Target, a Roadblock/LC7 domain-containing protein from a Candidatus Lokiarchaeota archaeon: MSKESSEQPVVKNVRLILDEIKKKGNLNGVLFSYKEGSLIADNIEAQLDKSVFSSMCASVLESASSLGKSSGGLKLKKIITELESQIIIILECSDDTFLTLLLNQNSETGKILSNINYYIRKIILLYEQRK

Starting binder, a nanobody (VHH): QVQLVESGGGLVQAGGSLRLSCAASGFTISEGLIYWYRQAPGKEREWVAAIAGGTGRTRYADSVKGRFTISRDNAKNTVYLQMNSLKPEDTAVYYCNVFMISSSDESLDYWGQGTQVTVSA

Predicted structure:
């Protein structure tokens, strides 16, 4: 049996919210991760080592947060990494979690960014409902 | 039909208190996530507080933490926002919002019409 058939119900429900984000922003995908690097949920369709990618994004987040602290104690708002044909946006969700958005040239960047906190609030409360 | 009806808004002096209610019909609040948002004139709508209807777990925006308390009464199918130590900056239309996932895995997102809160100096 695949791992997907034994998925926790809360992870499935978080993924449904990730699907809303992906659709709203016309994104390549979304990942929801612990800040220590482990992946909680995603809707990435591309062939990608999701564990490694999640860990690398967590490292970028930690470094960017440290940069803010070193620059006069400024709080990190978001990270934008512009690659050749893709944009990666990293956003804190809670003390322990973060969201990674994978954008392309056709993504509705402004629309998703103006709405992203609304989705983050849904994810946090839903995920914290788990037992 | 899902309906959310907010009430309890009004005019109050700074330092005063108000209690907002959000009465829900067409769904059971224990199955949803319930939020309070507010919008002041000329500003973007901002999140204020949230409660998970099932577990009762709560979260607050930093600007209201320690002053506002969200709660629920599942028997009355109603969510409350107790607002204490009100400031003129709390002046806004307050909206109740519910999010739930249906049995067919559809995301359902409903909003009330809002209730005005005005805090005078």
């Amino acid at each position: 049996m695949s791992k997907e058939s034994s998925e926790q119900p809360v992870v499935k429900n978080v993924r449904l919210i990730l699907d809303e984000i992906k659709k709203k922003g016309n994104l390549n995908g979304v990942l929801f991760s612990y800040k220590e690097g482990s992946l909680i949920a995603d809707n990435i369709e591309a062939q990608l080592d999701k564990s490694v990618f999640s860990s690398m994004c967590a490292s970028v987040l930690e470094s960017a947060s440290s940069l803010g602290k070193s620059s006069g104690g400024l709080k990190l708002k978001k990270i934008i990494t512009e690659l050749e044909s893709q944009i990666i946006i990293i956003l804190e969700c809670s003390d322990d979690t973060f969201l990674t958005l994978l954008l392309n040239q056709n993504s509705e960047t402004g629309k998703i960014l103006s709405n992203i906190n609304y989705y983050i609030r849904k994810i946090i409360l839903l995920y914290e409902q788990r037992k | 039909q899902v309906q959310l009806v907010e009430s309890g808004g009004g005019l109050v002096q700074a330092g005063g208190s108000l209690r907002l209610s959000c009465a829900a019909s067409g769904f059971t609040i224990s199955e949803g996530l319930i939020y309070w948002y507010r919008q002041a004139p000329g500003k973007e709508r901002e999140w204020v507080a949230a409660i998970a209807g099932g577990t009762g777990r709560t979260r607050y925006a930093d600007s209201v933490k320690g002053r506002f308390t969200i709660s629920r009464d599942n028997a009355k199918n109603t969510v409350y926002l107790q607002m204490n130590s009100l400031k003129p900056e709390d002046t806004a239309v307050y909206y109740c919002n519910v999010f739930m996932i249906s049995s067919s895995d559809e995301s359902l997102d409903y909003w009330g019409q809002g209730t005005q809160v005005t805090v005078s100096a």

The site is almost entirely helical. One stretch of the target presents K12, N13, L16, I17 and E20; another presents Y118, R121, K122, I124, L125, L126, E128 and Q129, with S94 nearby on a strand. The binder's CDR3 reaches both stretches, while CDR1, CDR2 and some framework residues meet the second. Numbering is sequential along each chain, not an antibody scheme. All structures and binding outcomes here are computed predictions, with no affinity measurements behind them.

## Variant 1

What do R59→H in CDR2 and D105→Y in CDR3 do to the starting design?

Together they are predicted to boost binding. Binder R59 rests against target I124 and forms a salt bridge with E128, whereas histidine hydrogen-bonds to E128. Binder D105 pairs with target K12 and touches L16, whereas tyrosine simply leans on K12. Binder R57 also loses its salt bridge to E128. These contacts do not explain the gain, and neither substitution can be credited alone. Both enter the current lead.

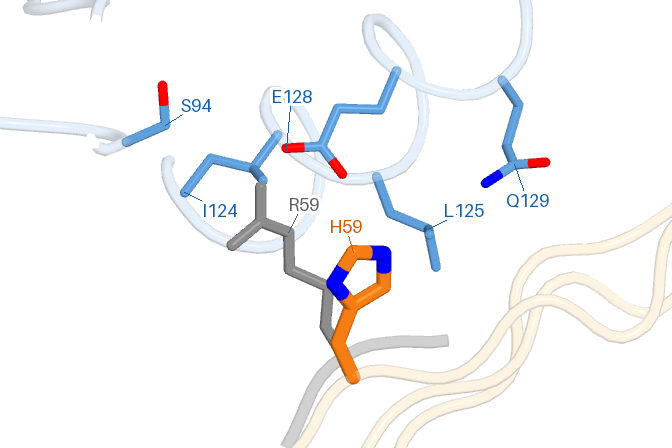
R59→H near target I124 and E128, with the old side chain gray, the new one orange and target residues blue. Throughout, dashed lines are the polar contacts of just the one model drawn; the description keeps to bonds found in a majority of the models.

## Variant 2

How does S107→L in CDR3 fare?

It is predicted to be beneficial and is carried forward. Serine hydrogen-bonds to target E20; leucine instead lies against L16, I17 and E20. Covering this largely nonpolar patch is probably worth more than one exposed hydrogen bond. Around target K122, binder Y35 gains contact and N97 a hydrogen bond, while D109 loses its salt bridge.

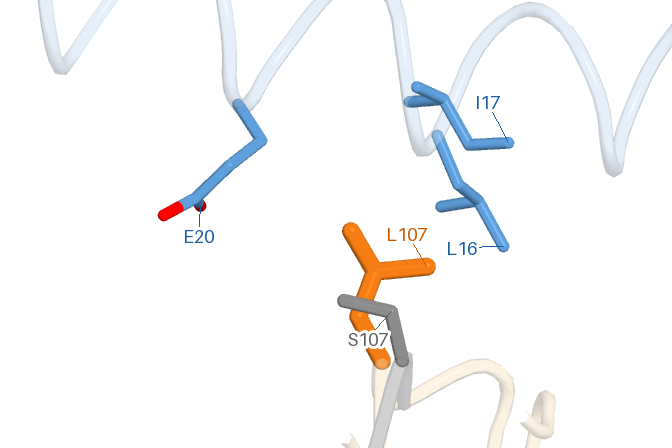
S107→L beside target L16, I17 and E20.

## Variant 3

What happens with N97→S in CDR3?

The change is predicted to be neutral, so the current lead keeps N97. The shorter serine gives up the hydrogen bond to target K122, but binder D109 regains its salt bridge to that lysine. One polar partner may be standing in for the other.

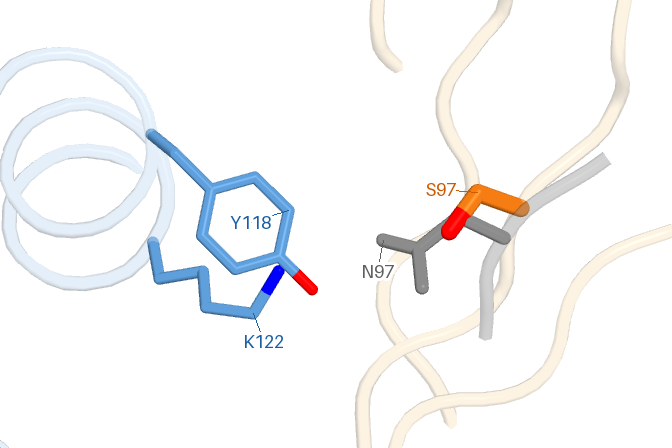
N97→S with target Y118 and K122.

## Variant 4

What is the effect of combining L33→Q in CDR1, A52→D in CDR2 and D109→R in CDR3?

The set is predicted to destabilize the complex severely and is dropped. No reliable binding arrangement emerges, so only the old contacts offer clues. Binder L33 touches target L125 and L126, A52 touches L125, and D109 hydrogen-bonds to Y118. Polar groups against the leucines and an arginine near target K122 could each be costly.

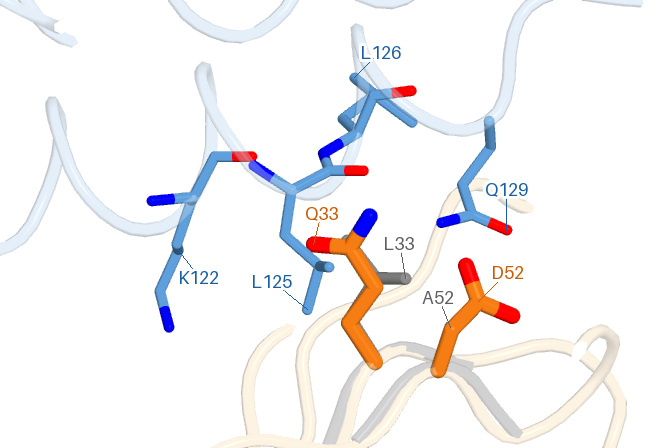
L33→Q and A52→D laid onto the earlier pose, near target L125, L126 and Q129.

## Variant 5

How does the complex respond to F99→E in CDR3?

Predicted binding diminishes sharply, and the binder can no longer be placed with confidence. The phenylalanine lies against target I17 and K122, spanning the two helical stretches. Glutamate might seem a natural partner for lysine, but it probably forfeits nonpolar packing and puts a charge beside I17. F99 stays.

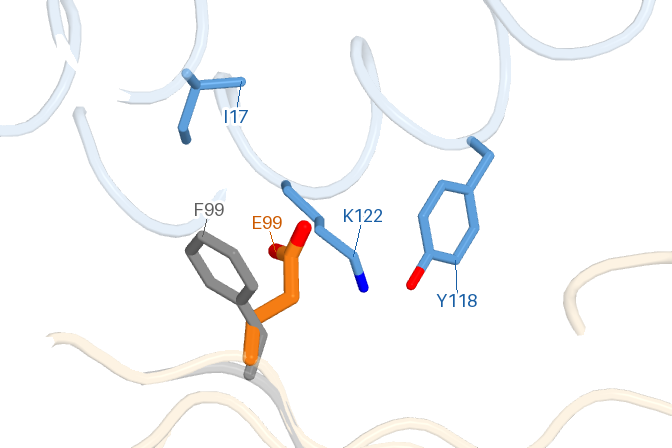
F99→E laid onto the earlier pose, with target I17, Y118 and K122.

## Variant 6

What follows from Y105→D, a return to the starting residue?

The reversal is predicted to stabilize the complex and joins the current lead. Tyrosine at this point touches target K12 and L16. Aspartate keeps the L16 contact and restores the salt bridge with K12, so charge pairing is the likely advantage. A substitution that arrives in a successful pair need not be helpful itself.

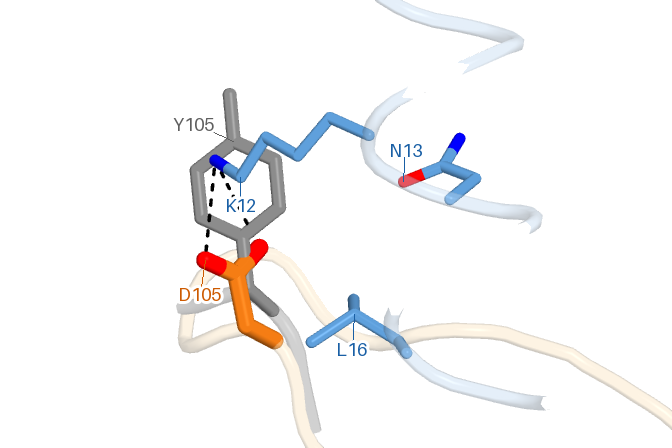
Y105→D beside target K12, N13 and L16.

## Variant 7

What do E31→D in CDR1, H59→R in CDR2 and M100→L in CDR3 do together?

Their combined effect is predicted to be neutral, and none is kept. Binder positions 31 and 100 make no lasting contact with the target before or after. Arginine at 59 replaces histidine's hydrogen bond to target E128 with a salt bridge and reaches I124, while binder T55 picks up Q129. Either residue at 59 appears able to serve E128.

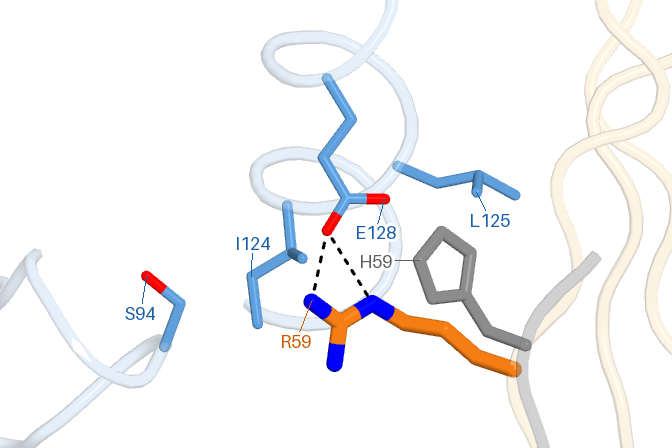
H59→R near target I124, L125 and E128.

## Variant 8

How do G54→S, R57→Y and H59→R, all in CDR2, compare with the current lead?

The trio is predicted to boost binding, and all three are adopted. Binder R57 only grazes target E128, but tyrosine spreads across L125, E128 and Q129 and hydrogen-bonds to E128. Serine at 54 hydrogen-bonds to Q129, which glycine does not contact. R59 turns the histidine's hydrogen bond with E128 into a salt bridge, though it sits near the similarly charged target R121. Binder A50 also meets L125, and T55 bonds to Q129. Fuller coverage of this helix plausibly explains the gain, which belongs to the set as a whole.

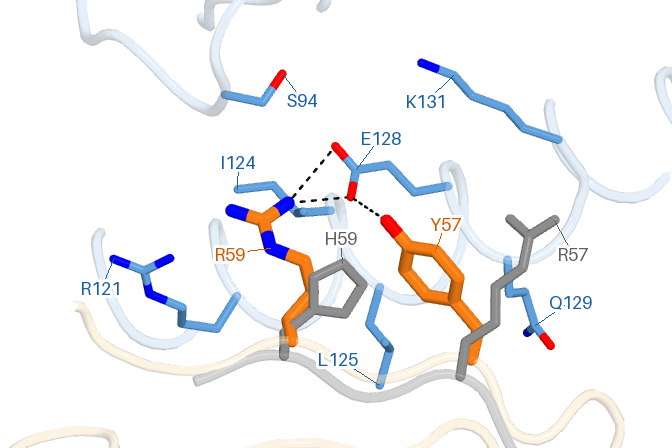
R57→Y and H59→R with target R121, L125, E128 and Q129.

## Variant 9

What comes of I51→R in CDR2 with I101→H and D109→Y in CDR3?

This combination is predicted to be strongly deleterious, yields no dependable model of the complex, and is discarded. In the current lead, binder I51 just brushes target L125, I101 sits against N13 and L16, and D109 hydrogen-bonds to Y118. Two nonpolar side chains turn polar or charged, and an acid near target K122 disappears. Their separate costs cannot be told apart.

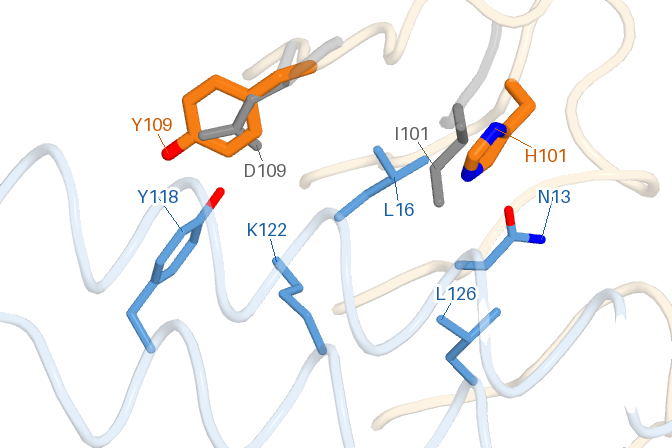
I101→H and D109→Y laid onto the earlier pose, near target N13, L16, Y118 and K122.

## Variant 10

Where do S54→L in CDR2 and F99→N and D105→T in CDR3 leave the design?

Predicted binding falls steeply, with no trustworthy placement of the binder, so the current lead stands. The substitutions remove the hydroxyl that bonds to target Q129, the ring against I17 and K122, and the acid paired with K12. Variant 5 makes the loss of binder F99 a likely contributor, though it is not isolated here.

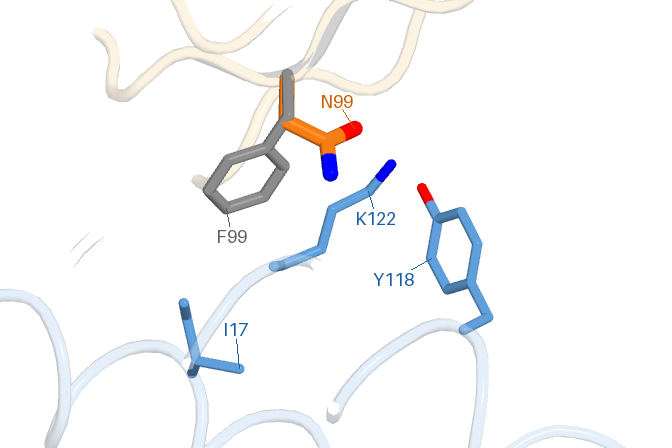
F99→N laid onto the earlier pose, with target I17, Y118 and K122.

## Variant 11

What does Y35→F in CDR1 do?

It is predicted to stabilize the complex and becomes part of the current lead. Both rings lie against target R121, K122 and L125, but phenylalanine lacks the hydroxyl that bonds to the R121 backbone. Binder R45 gains contact with target Y118, while the hydrogen bonds from binder S54 to Q129 and D109 to Y118 lapse. One possible reading is that the hydroxyl's bond does not repay the cost of removing it from water.

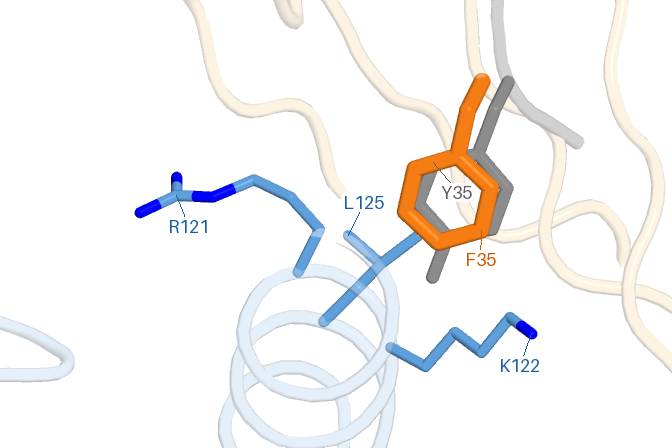
Y35→F against target R121, K122 and L125.

## Variant 12

How does N97→K in CDR3 fare?

This substitution is predicted to diminish binding and is not kept. Asparagine now makes only marginal contact with target K122. Lysine finds no consistent partner, and the binder adopts a different pose. Since serine is tolerated here, the trouble is more likely a long, positive side chain near K122 than the loss of asparagine.

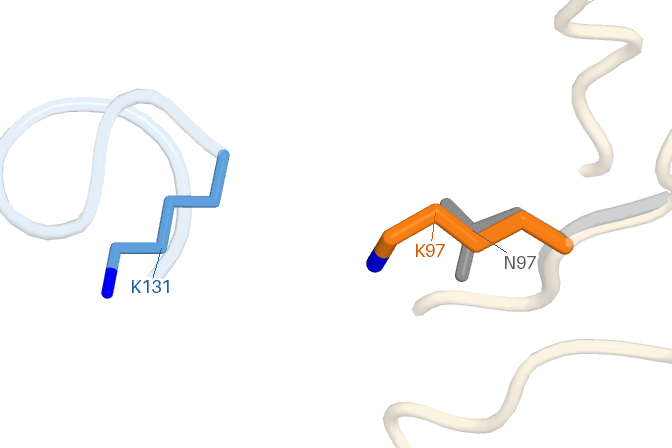
N97→K with the old binder laid onto the new pose, showing target K131.

## Variant 13

What is the result of I34→M and F35→Y in CDR1 with Y57→R in CDR2?

The three are predicted to be deleterious and are set aside. Methionine loses the faint contact of binder I34 with target L125, and Y35 recovers its bond to the R121 backbone. Arginine at 57 touches only E128, giving up tyrosine's hydrogen bond and its coverage of L125 and Q129. Other CDR2 contacts reshuffle. The result fits variants 8 and 11, since it undoes substitutions from both.

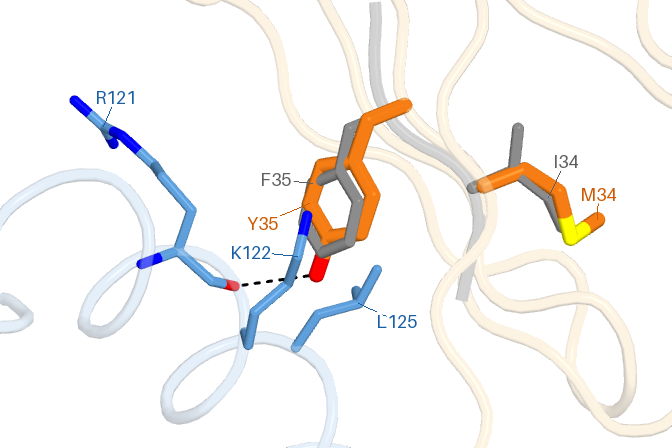
F35→Y and I34→M near target R121, K122 and L125.

## Variant 14

And if F35→Y and Y57→R are combined with L33→I in CDR1?

A large loss of binding is predicted, and the current lead is unchanged. Isoleucine still touches target L125 and L126, as leucine does. Binder Y35, however, loses L125 and makes no backbone bond, while R57 forms a salt bridge with E128 but leaves L125 and Q129. Isoleucine's different branching may disturb the fit around L125, although no variant tests it alone.

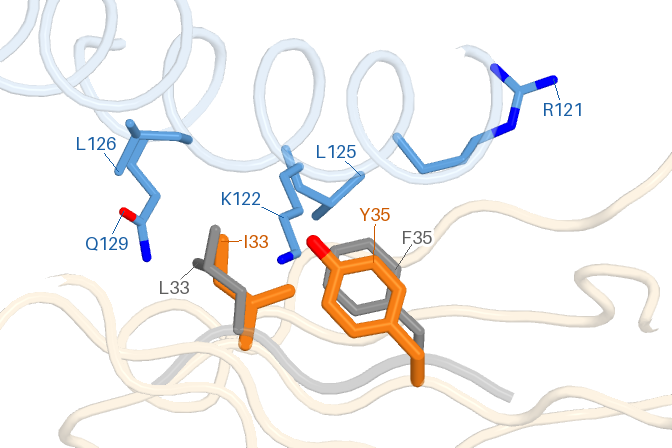
L33→I and F35→Y with target R121, K122, L125 and L126.

## Variant 15

What do T55→L and Y57→H do in CDR2?

The pair is predicted to destabilize the complex greatly and is rejected. Leucine cannot make threonine's hydrogen bond to target Q129, and only skims Q129 and K131. Histidine retains contact with E128 but loses the hydrogen bond to it, along with L125 and Q129. Together they probably loosen the loop's hold on this end of the helix.

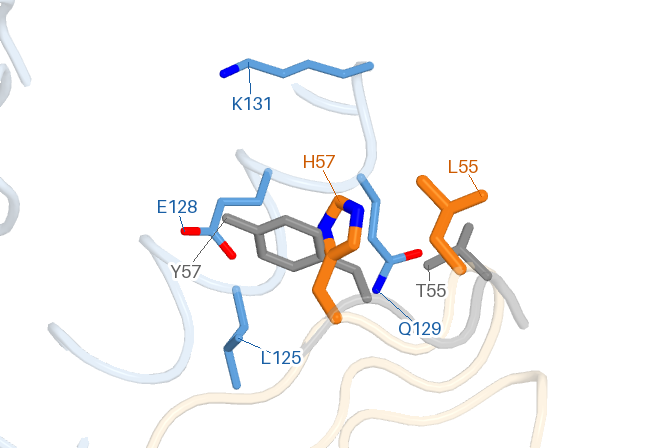
Y57→H and T55→L near target L125, E128, Q129 and K131.

## Variant 16

What difference does D105→E make in CDR3?

It is predicted to be neutral, so D105 remains. Glutamate preserves both the salt bridge with target K12 and the contact with L16. Taken with variant 6, this suggests that the negative charge matters more than the exact length of the side chain.

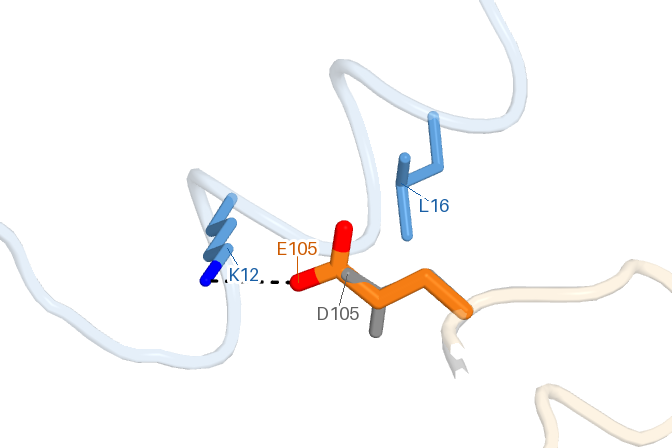
D105→E beside target K12 and L16.

## Variant 17

How does the design respond to I101→S in CDR3?

Serine is predicted to diminish binding, and isoleucine is retained. Binder I101 lies against target N13 and L16, whereas serine offers only a hydrogen bond to N13. New hydrogen bonds appear elsewhere, but binder D109 loses its salt bridge with target K122. As at binder position 107, nonpolar bulk seems to suit the L16 patch better than a small hydroxyl group.

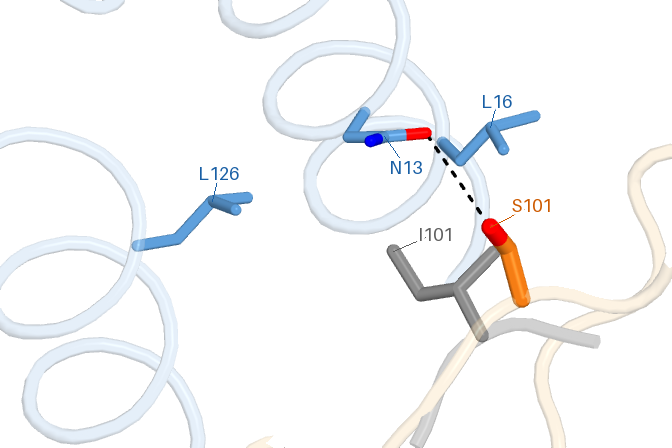
I101→S with target N13, L16 and L126.

## Variant 18

What happens with A50→P in CDR2 and F99→Y in CDR3?

They are predicted to be strongly deleterious, and neither is kept. Proline still meets target L125, and tyrosine still meets I17 and K122. Yet the pose shifts, and binder R45 and D109 lose their contacts with target Y118 and K122, respectively. Proline may strain the backbone, or the added hydroxyl may fit poorly between the helices; the contacts do not settle which.

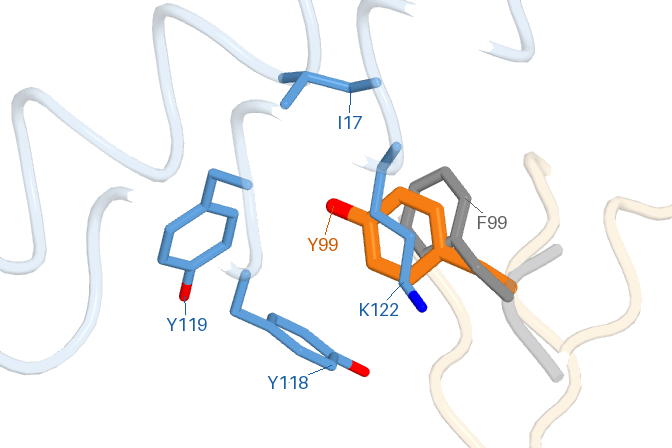
F99→Y among target I17, Y118, Y119 and K122.

## The resulting design

The best design overall is variant 11: QVQLVESGGGLVQAGGSLRLSCAASGFTISEGLIFWYRQAPGKEREWVAAIAGSTGYTRYADSVKGRFTISRDNAKNTVYLQMNSLKPEDTAVYYCNVFMISSSDELLDYWGQGTQVTVSA

It differs from the start by Y35→F, G54→S, R57→Y and S107→L. Its modelled interface is confident, and it is predicted to bind far better than the starting design.

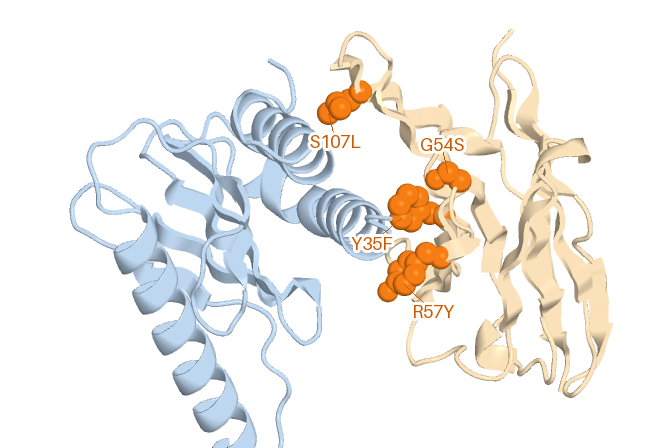
The final complex, with the target pale blue, the binder pale orange and side chains that differ from the start as orange spheres.

## What this target wants

The predictions favor a nonpolar center. Binder F99 spans target I17 and K122, F35 covers R121, K122 and L125, and L33 and A50 also meet L125. Aliphatic side chains at binder 101 and 107 suit the patch around target L16. Framework Y37, R45 and W111 surround target Y118, and W47 lies against R121.

Around that center, they favor matched polar partners: an acid at binder 105 for target K12, and arginine or histidine at 59 for E128. The best design also pairs binder D109 with K122, uses T55 to bond with Q129, and has Y57 both covering the helix and bonding to E128, though these are tested only in combinations.

The predictions argue against glutamate at binder 99, lysine at 97, serine at 101 or 107, and tyrosine at 35 or 105. Every variant that replaces F99, L33 or Y57 fares worse, often alongside other changes. Above all, avoid giving up nonpolar contact near target L16, I17 and L125 for a lone hydrogen bond or charge.